# Side-chain chemistry of a minibinder against a LysM domain-containing protein

This site posed a mixed chemical problem: a strand edge needing hydrogen-bond partners lay among hydrophobic side chains and polar loop groups. A binder had to cover the greasy patches without stranding polar atoms away from water. The target was a LysM domain-containing protein from Phanerochaetaceae. All structures were modeled, so every binding effect described here is a prediction rather than a measurement.

Target sequence: MFSKLPVFLIVGAFAGAFAQVPPDCDRTYTVQSGDTCNAISKNHAVSTFQLGFVNPGINSGCTNLFVGALLCLGRAGQDCTITHTVESGEFCSEIAGNTGTTVSTLLANNPNVNSGCTNLQVGEVLCTASNVFDYTSA

Starting 82-residue minibinder: QLIFEGDEILIEGKNGLVLRLLKRVEDDGEDYLLFEDENGLLMRTTNSQSKDMLIKKMDYSEEEAEDIVKRVVERAKEREAQ

Folding the sequences together gives this model.
């Protein structure tokens, strides 16, 4: 079944939207055939949280990632490049210990991970840097 | 469906996804289209990539996608000439 929204509602949905890479982006990427958000995160050392944070145009299911899409991988001063891809059965304490950081730092750098670490997914990419990137400061 | 509204050029996919053409650009002898989706995500595609996107992501047939790209390019050139 096709959406039959009136044209003026469709145009109004785009009002004020401007697609552009942030001016302070220090790493760019153009989506290639076969890419997924997890694959981009793993292959380009950008955490799952950071990829979505820097590219708010990516929808929650990563289903609008077309070939030719222009992404930023990190902004100057907010660009974690030390990452770990979550494997089956891992916990935050295990990841933090194995990567040389603390659980507190790991959670601060990955705001999408809950304090109980119960929402990790296999293939998710975490920032495991030992310094904190403050994503809440705009 | 392909929608021309004033100067706007919109493509609504059979699955309900909508793209807005921002501009057509020639670069290094190649012609490409700059699209924006409803979430503000920017796509820069050649005509061939645009056709593949329409087929794979918006459920158009090859024949439909080819026609849409041709008509979008023609309308964009007319818009540029104004």
């Amino acid at each position: 079944m096709f959406s039959k929204l009136p044209v003026f509602l469709i145009v109004g949905a785009f009002a004020g939207a401007f697609a552009q890479v942030p001016p302070d982006c220090d790493r760019t990427y153009t989506v290639q055939s076969g890419d997924t958000c997890n694959a981009i995160s793993k292959n380009h050392a950008v955490s799952t949280f950071q990829l979505g944070f820097v590219n708010p145009g990516i929808n929650s299911g990563c289903t609008n990632l077309f070939v030719g899409a222009l992404l930023c991988l990190g902004r100057a001063g907010q660009d974690c490049t030390i990452t770990h891809t979550v494997e089956s059965g891992e916990f935050c304490s295990e990841i933090a210990g194995n990567t040389g950081t603390t659980v507190s730092t790991l959670l601060a750098n990955n705001p999408n991970v809950n304090s109980g670490c119960t929402n990790l997914q296999v293939g998710e990419v975490l920032c495991t840097a030992s310094n904190v990137f403050d994503y809440t400061s705009a | 469906q392909l929608i021309f509204e004033g100067d706007e050029i919109l493509i609504e996919g059979k699955n309900g996804l909508v793209l807005r053409l921002l501009k057509r650009v020639e670069d290094d002898g190649e012609d490409y289209l700059l699209f924006e989706d409803e979430n503000g995500l920017l796509m820069r595609t050649t005509n061939s990539q645009s056709k593949d996107m329409l087929i794979k992501k918006m459920d158009y047939s090859e024949e439909e996608a080819e026609d849409i790209v041709k008509r979008v390019v023609e309308r964009a050139k007319e818009r540029e000439a104004q």

The binder's fifth strand initially paired with target Gly68 and Leu70, while its helix leaned against target Phe66. Each round introduced substitutions into the parent, the best design up to that point.

## Round 1

The binder with E36D+L41F was a weaker predicted hit than the parent. Binder Glu36 had hydrogen-bonded to the target's Ala19 backbone, and binder Leu41 had rested against target Gly57, Asn64 and Ala69. The variant could not be placed reliably; shorter reach at 36 or extra bulk at 41 may have been responsible.

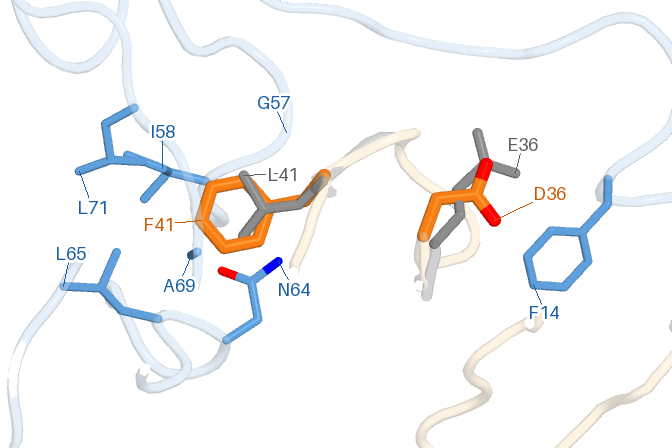
E36D+L41F near target Gly57, Asn64 and Ala69, with old side chains gray, new ones orange and target residues blue. These views use one predicted model apiece and draw its polar contacts as dashes; the text follows the consensus of the predictions, so the two can differ.

## Round 2

The fourth- and fifth-strand pair E36M+L41D weakened predicted binding, leaving the pose uncertain. Methionine could not replace the glutamate's hydrogen bond, and aspartate brought charge to a hydrophobic contact, so either could have hurt.

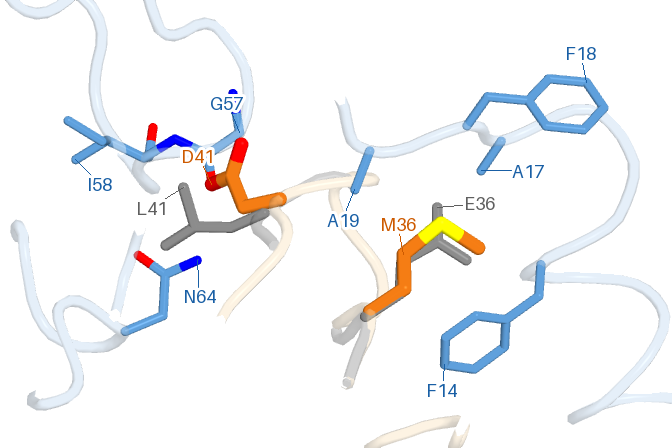
E36M+L41D overlaid on the parent's pose near target Ala19, Gly57 and Asn64.

## Round 3

For the L34F+M43I variant, predicted binding strength grew, and it became the parent. Binder Ile43 covered target Phe66, Gly68 and Ala69 as methionine had, and binder Leu19 now reached Phe66. Binder Phe34 made no lasting contact. Isoleucine's preference for strands may have steadied this edge, but neither substitution was tested alone.

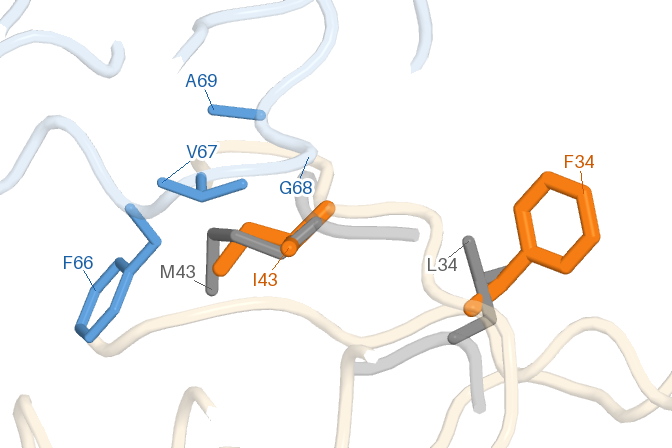
L34F+M43I with target Phe66, Gly68 and Ala69.

## Round 4

L10Y+E12D+L19R+R20H gave a much weaker predicted hit, with no dependable binding geometry. Binder Leu10 and Arg20 had touched target Phe14, and binder Glu12 had bonded to target Ser3. Replacing binder Leu19 with a charged residue beside target Phe66 was one plausible cost among several.

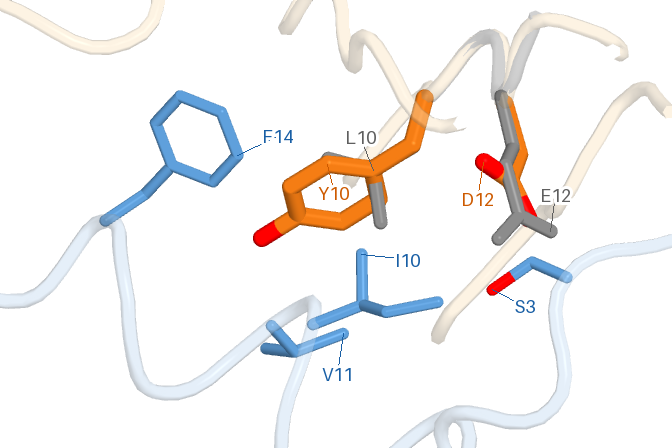
L10Y+E12D overlaid on the parent's pose near target Ser3 and Phe14.

## Round 5

The charge-altering set E5K+E12R+E38I+L42R greatly weakened predicted binding, and no reliable complex emerged. The binder's glutamates had met target Ser3, Val7, Val11 and Phe14, while its Leu42 had lain against target Ala19 and Leu70. The large shift toward positive charge may have suited these uncharged partners poorly.

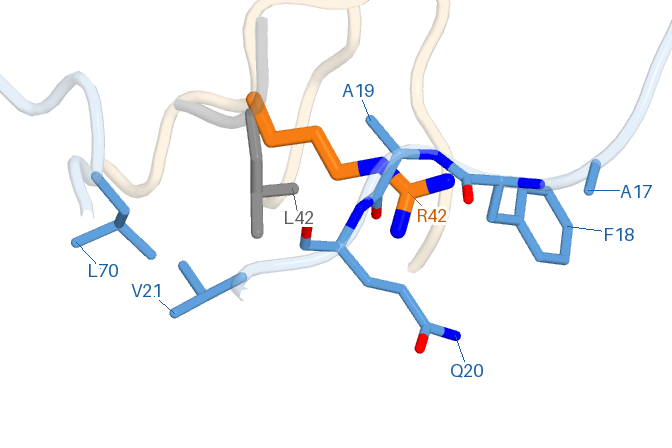
L42R overlaid on the parent's pose near target Ala19 and Leu70.

## Round 6

For E12Q+D37S, predicted binding strength shrank and the placement became doubtful. Binder Glu12 had bonded to target Ser3, and binder Asp37 had bonded to target Asn64 while touching Phe66. Glutamine retained glutamate's reach, whereas serine may have been too short to stand in for aspartate.

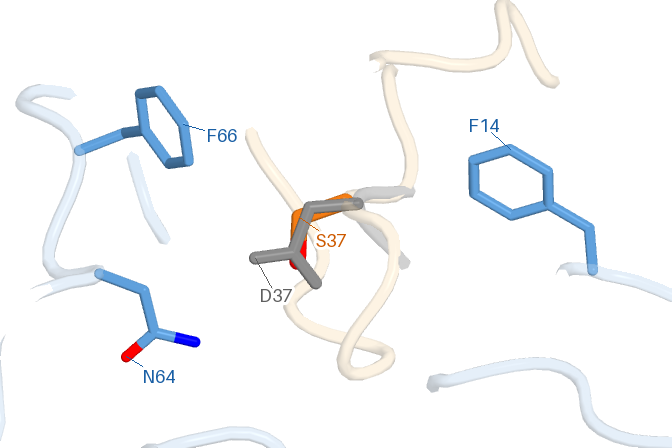
D37S beside target Asn64 and Phe66.

## Round 7

The binder with R44K+M53W was a weaker predicted hit. Binder Lys44 kept the backbone bond to target Gly68 but lost arginine's contact with Leu70. Binder Trp53 touched target Phe66 as methionine had, finding no new partner despite its size. Binder Glu36 also lost its bond to target Ala19.

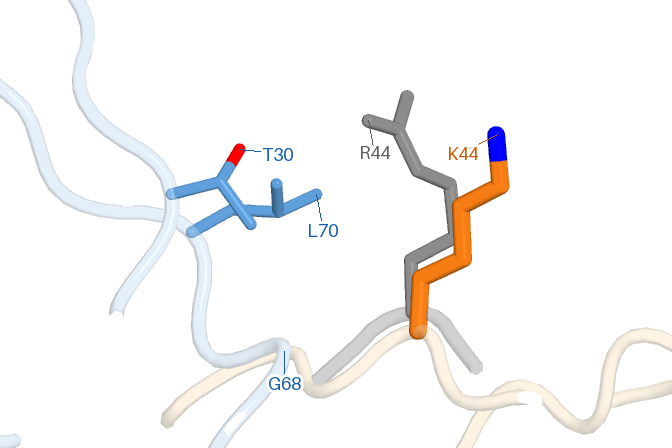
R44K beside target Gly68 and Leu70.

## Round 8

The strand-and-helix pair K23E+M53N greatly strengthened predicted binding and was carried forward. Binder Asn53 still touched target Phe66, but also contacted Val67 and hydrogen-bonded to its backbone, which methionine's side chain had not done. That bond plausibly helped, although binder Glu23, with no persistent contact, could have acted indirectly.

The binder also moved. Its Asn39 bonded to the target's Gly57 backbone, its Lys56 bonded to target Ser33, and its Gln49 met target Val67. Its first strand let go of target Val7 and Val11.

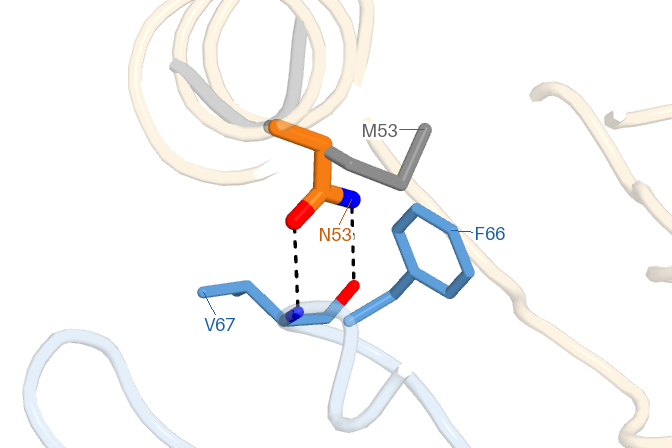
M53N beside target Phe66 and Val67, with the earlier binder overlaid on the new pose.

## Round 9

For D27H+E36Q, predicted binding strength persisted, and the parent was retained. Neither binder position held a steady contact in that parent. In a shifted pose, binder Gln36 met target Phe18 and binder Arg20 met target Phe14, without evident benefit; binder His27 remained unengaged.

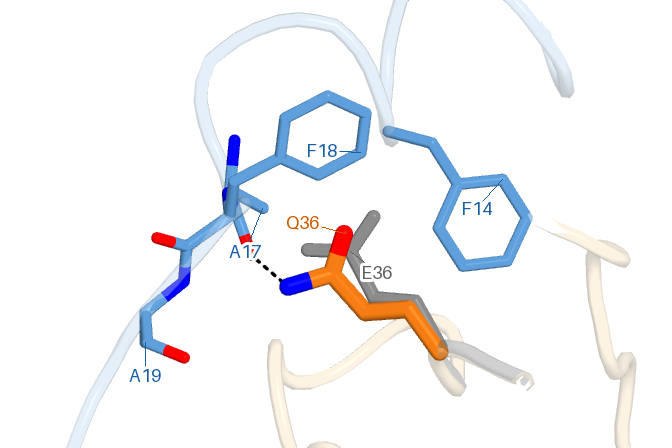
E36Q near target Phe14 and Phe18, with the earlier binder overlaid on the new pose.

## Round 10

L41F+R44Y+D52E+K57F gave a much weaker predicted hit. Binder Phe41 traded leucine's contact with target Asn64 for Gln20, Asn55, Gly57, Ile58 and Leu71. Binder Phe57 spread from target Phe66 to Thr63 and Leu65, while binder Tyr44 and Glu52 preserved the bonds to target Gly68 and Ser33.

However, the pose shifted: binder Asp37 lost its bond to target Asn64, and both it and binder Leu17 left Phe66. The larger rings may have gained surface at the expense of a better seating.

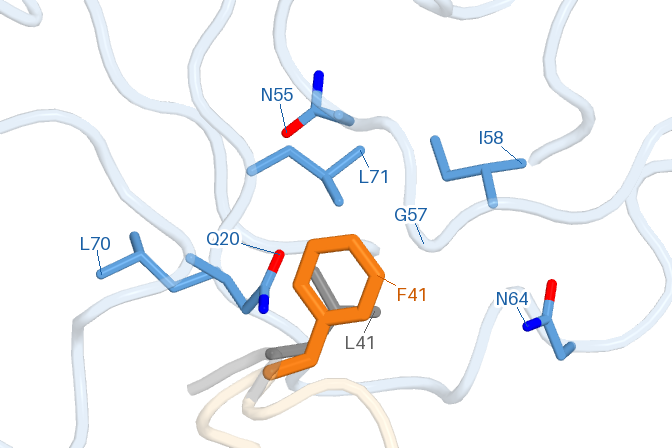
L41F among target Gln20, Gly57, Ile58, Asn64 and Leu71.

## Round 11

The sheet substitutions E26F+E36K left predicted binding about as it was, and were not kept. Binder position 26 stayed off the interface, and the previously unengaged position 36 only grazed target Phe18. Even charge reversal seemed tolerable at this margin.

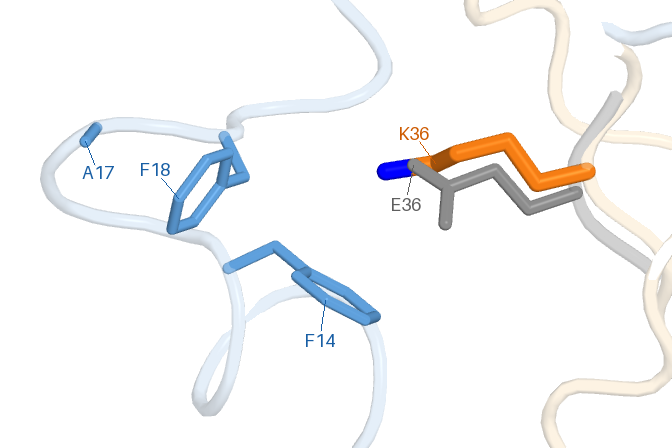
E36K near target Phe18.

## Round 12

For F34L+E36N+R44Q+N53F, predicted binding strength shrank sharply, with no trustworthy pose. Binder Phe34 had by then been touching target Ile10, and binder Arg44 had paired with target Gly68. Phenylalanine at 53 could not supply asparagine's hydrogen bond to the target's Val67 backbone, a likely but unisolated cost.

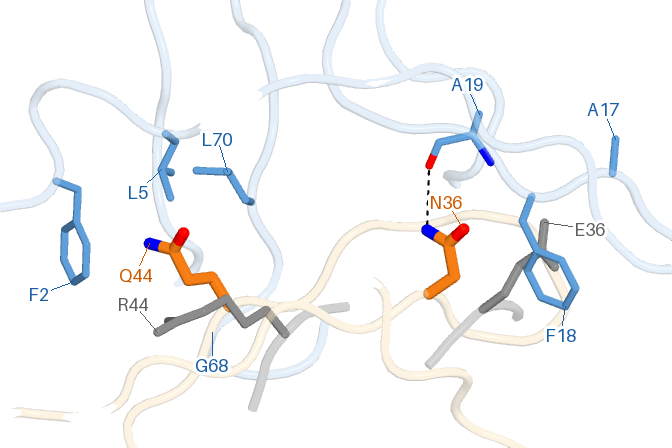
E36N+R44Q near target Phe18, Gly68 and Leu70.

## Round 13

The binder with E23D+E36R was a comparable predicted hit and did not replace the parent. Previously free of steady contacts, binder positions 23 and 36 brushed target Val7 and Phe18, respectively. The pose shifted and binder Lys56 lost its bond to target Ser33, suggesting that this bond was dispensable.

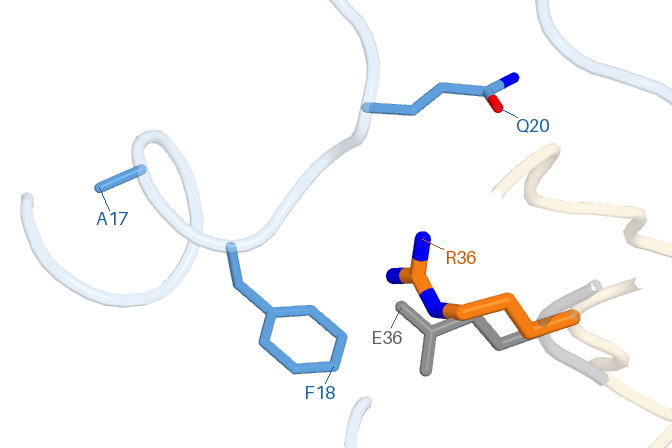
E36R near target Ala17 and Phe18.

## Round 14

The sheet substitutions D27E+E36Q+L42Q+R44L strengthened predicted binding, giving a new parent with a shifted pose. Binder Gln42 gave up leucine's contact with target Phe18 and backbone pairing with Leu70. Instead, its side chain bonded to the target's Ala19 backbone, and its own backbone to target Gln20.

Binder Leu44 kept the Gly68 pairing and joined binder Phe34 against target Phe18. Binder Glu27 reached target Val11 and binder Leu41 reached target Gln20, while Gln36 made no steady contact. Matching an amide to backbone and a leucine to an aromatic ring could explain the gain, though no substitution was isolated.

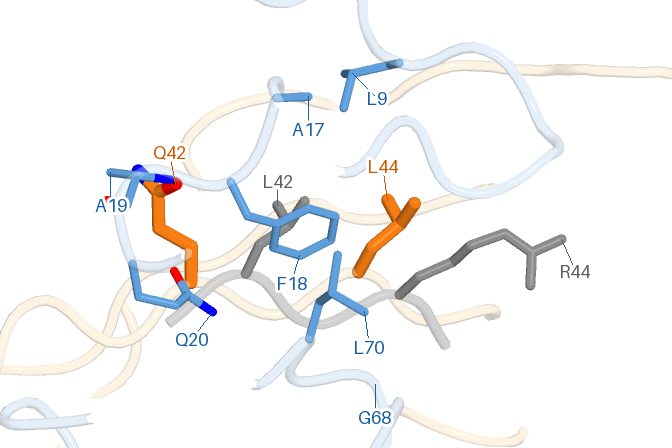
L42Q+R44L among target Phe18, Ala19, Gln20 and Gly68.

## Round 15

For L19Q+E23L+E27A+F34Q, predicted binding strength fell steeply, and the complex was poorly defined. Binder Leu19 and Phe34 had covered target Phe66 and Phe18, so the glutamines probably weakened both hydrophobic patches. Binder Glu27 had touched target Val11; Glu23 had no steady partner.

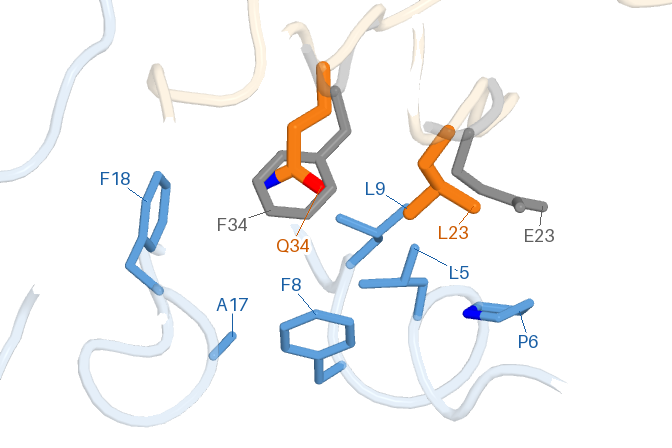
E23L+F34Q overlaid on the parent's pose near target Leu9 and Phe18.

## Round 16

L22I+D37M+L44F+M58E gave a much weaker predicted hit that could not be placed reliably. Methionine could not reproduce binder Asp37's bond to target Asn64, and glutamate put charge where binder Met58 had met target Phe66. Binder Phe44 may also have crowded target Phe18, which leucine had touched. Binder Leu22 had been off the interface.

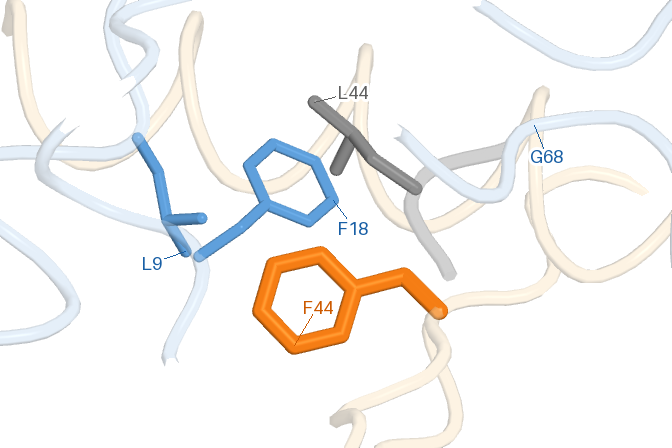
L44F overlaid on the parent's pose near target Phe18 and Gly68.

## Round 17

The strand-and-helix pair D37S+Q49W greatly weakened predicted binding. Binder Ser37 lacked aspartate's hydrogen bond and only skimmed target Asn64 and Phe66. Binder Trp49 extended from target Val67 to Gly68, and binder Leu41 reached target Gly57, but these additions apparently did not compensate. As in round 6, serine was suspect but not tested alone.

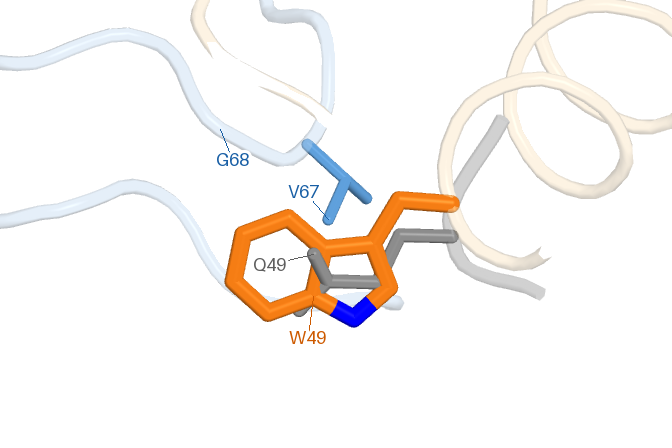
Q49W beside target Val67 and Gly68.

## The resulting design

The round 14 design was best overall, with a confidently modeled interface and much stronger predicted binding than the start. It carried K23E+D27E+L34F+E36Q+L42Q+M43I+R44L+M53N.

Final sequence: QLIFEGDEILIEGKNGLVLRLLERVEEDGEDYLFFQDENGLQILTTNSQSKDNLIKKMDYSEEEAEDIVKRVVERAKEREAQ

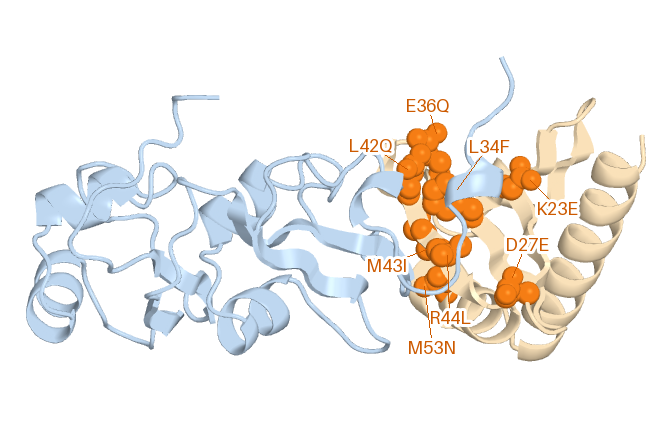
The final complex, with the target pale blue, the binder pale orange and side chains differing from the start as orange spheres.

## What this target wants from a binder

The predictions favored hydrophobic cover for the target's exposed rings: binder Leu17, Leu19, Ile43 and Met58 around Phe66, and binder Phe34 and Leu44 against Phe18. Leucine suited binder position 41, beside target Gln20, Asn64 and Ala69.

Around these patches, they favored polar side chains with specific partners: binder Asp37 for target Asn64, and the amides of binder Asn39, Gln42 and Asn53 for the target backbone at Gly57, Ala19 and Val67. Backbone pairing between binder position 44 and target Gly68 survived changes of side chain, and position 36 became tolerant once it lost its steady contact.

The modeled outcomes argued against replacing Asp37, putting polar or charged groups at 19, 34 or 58, and adding aromatic bulk at 41, 44, 49, 53 or 57. Because substitutions always came in groups, these remain inferred preferences.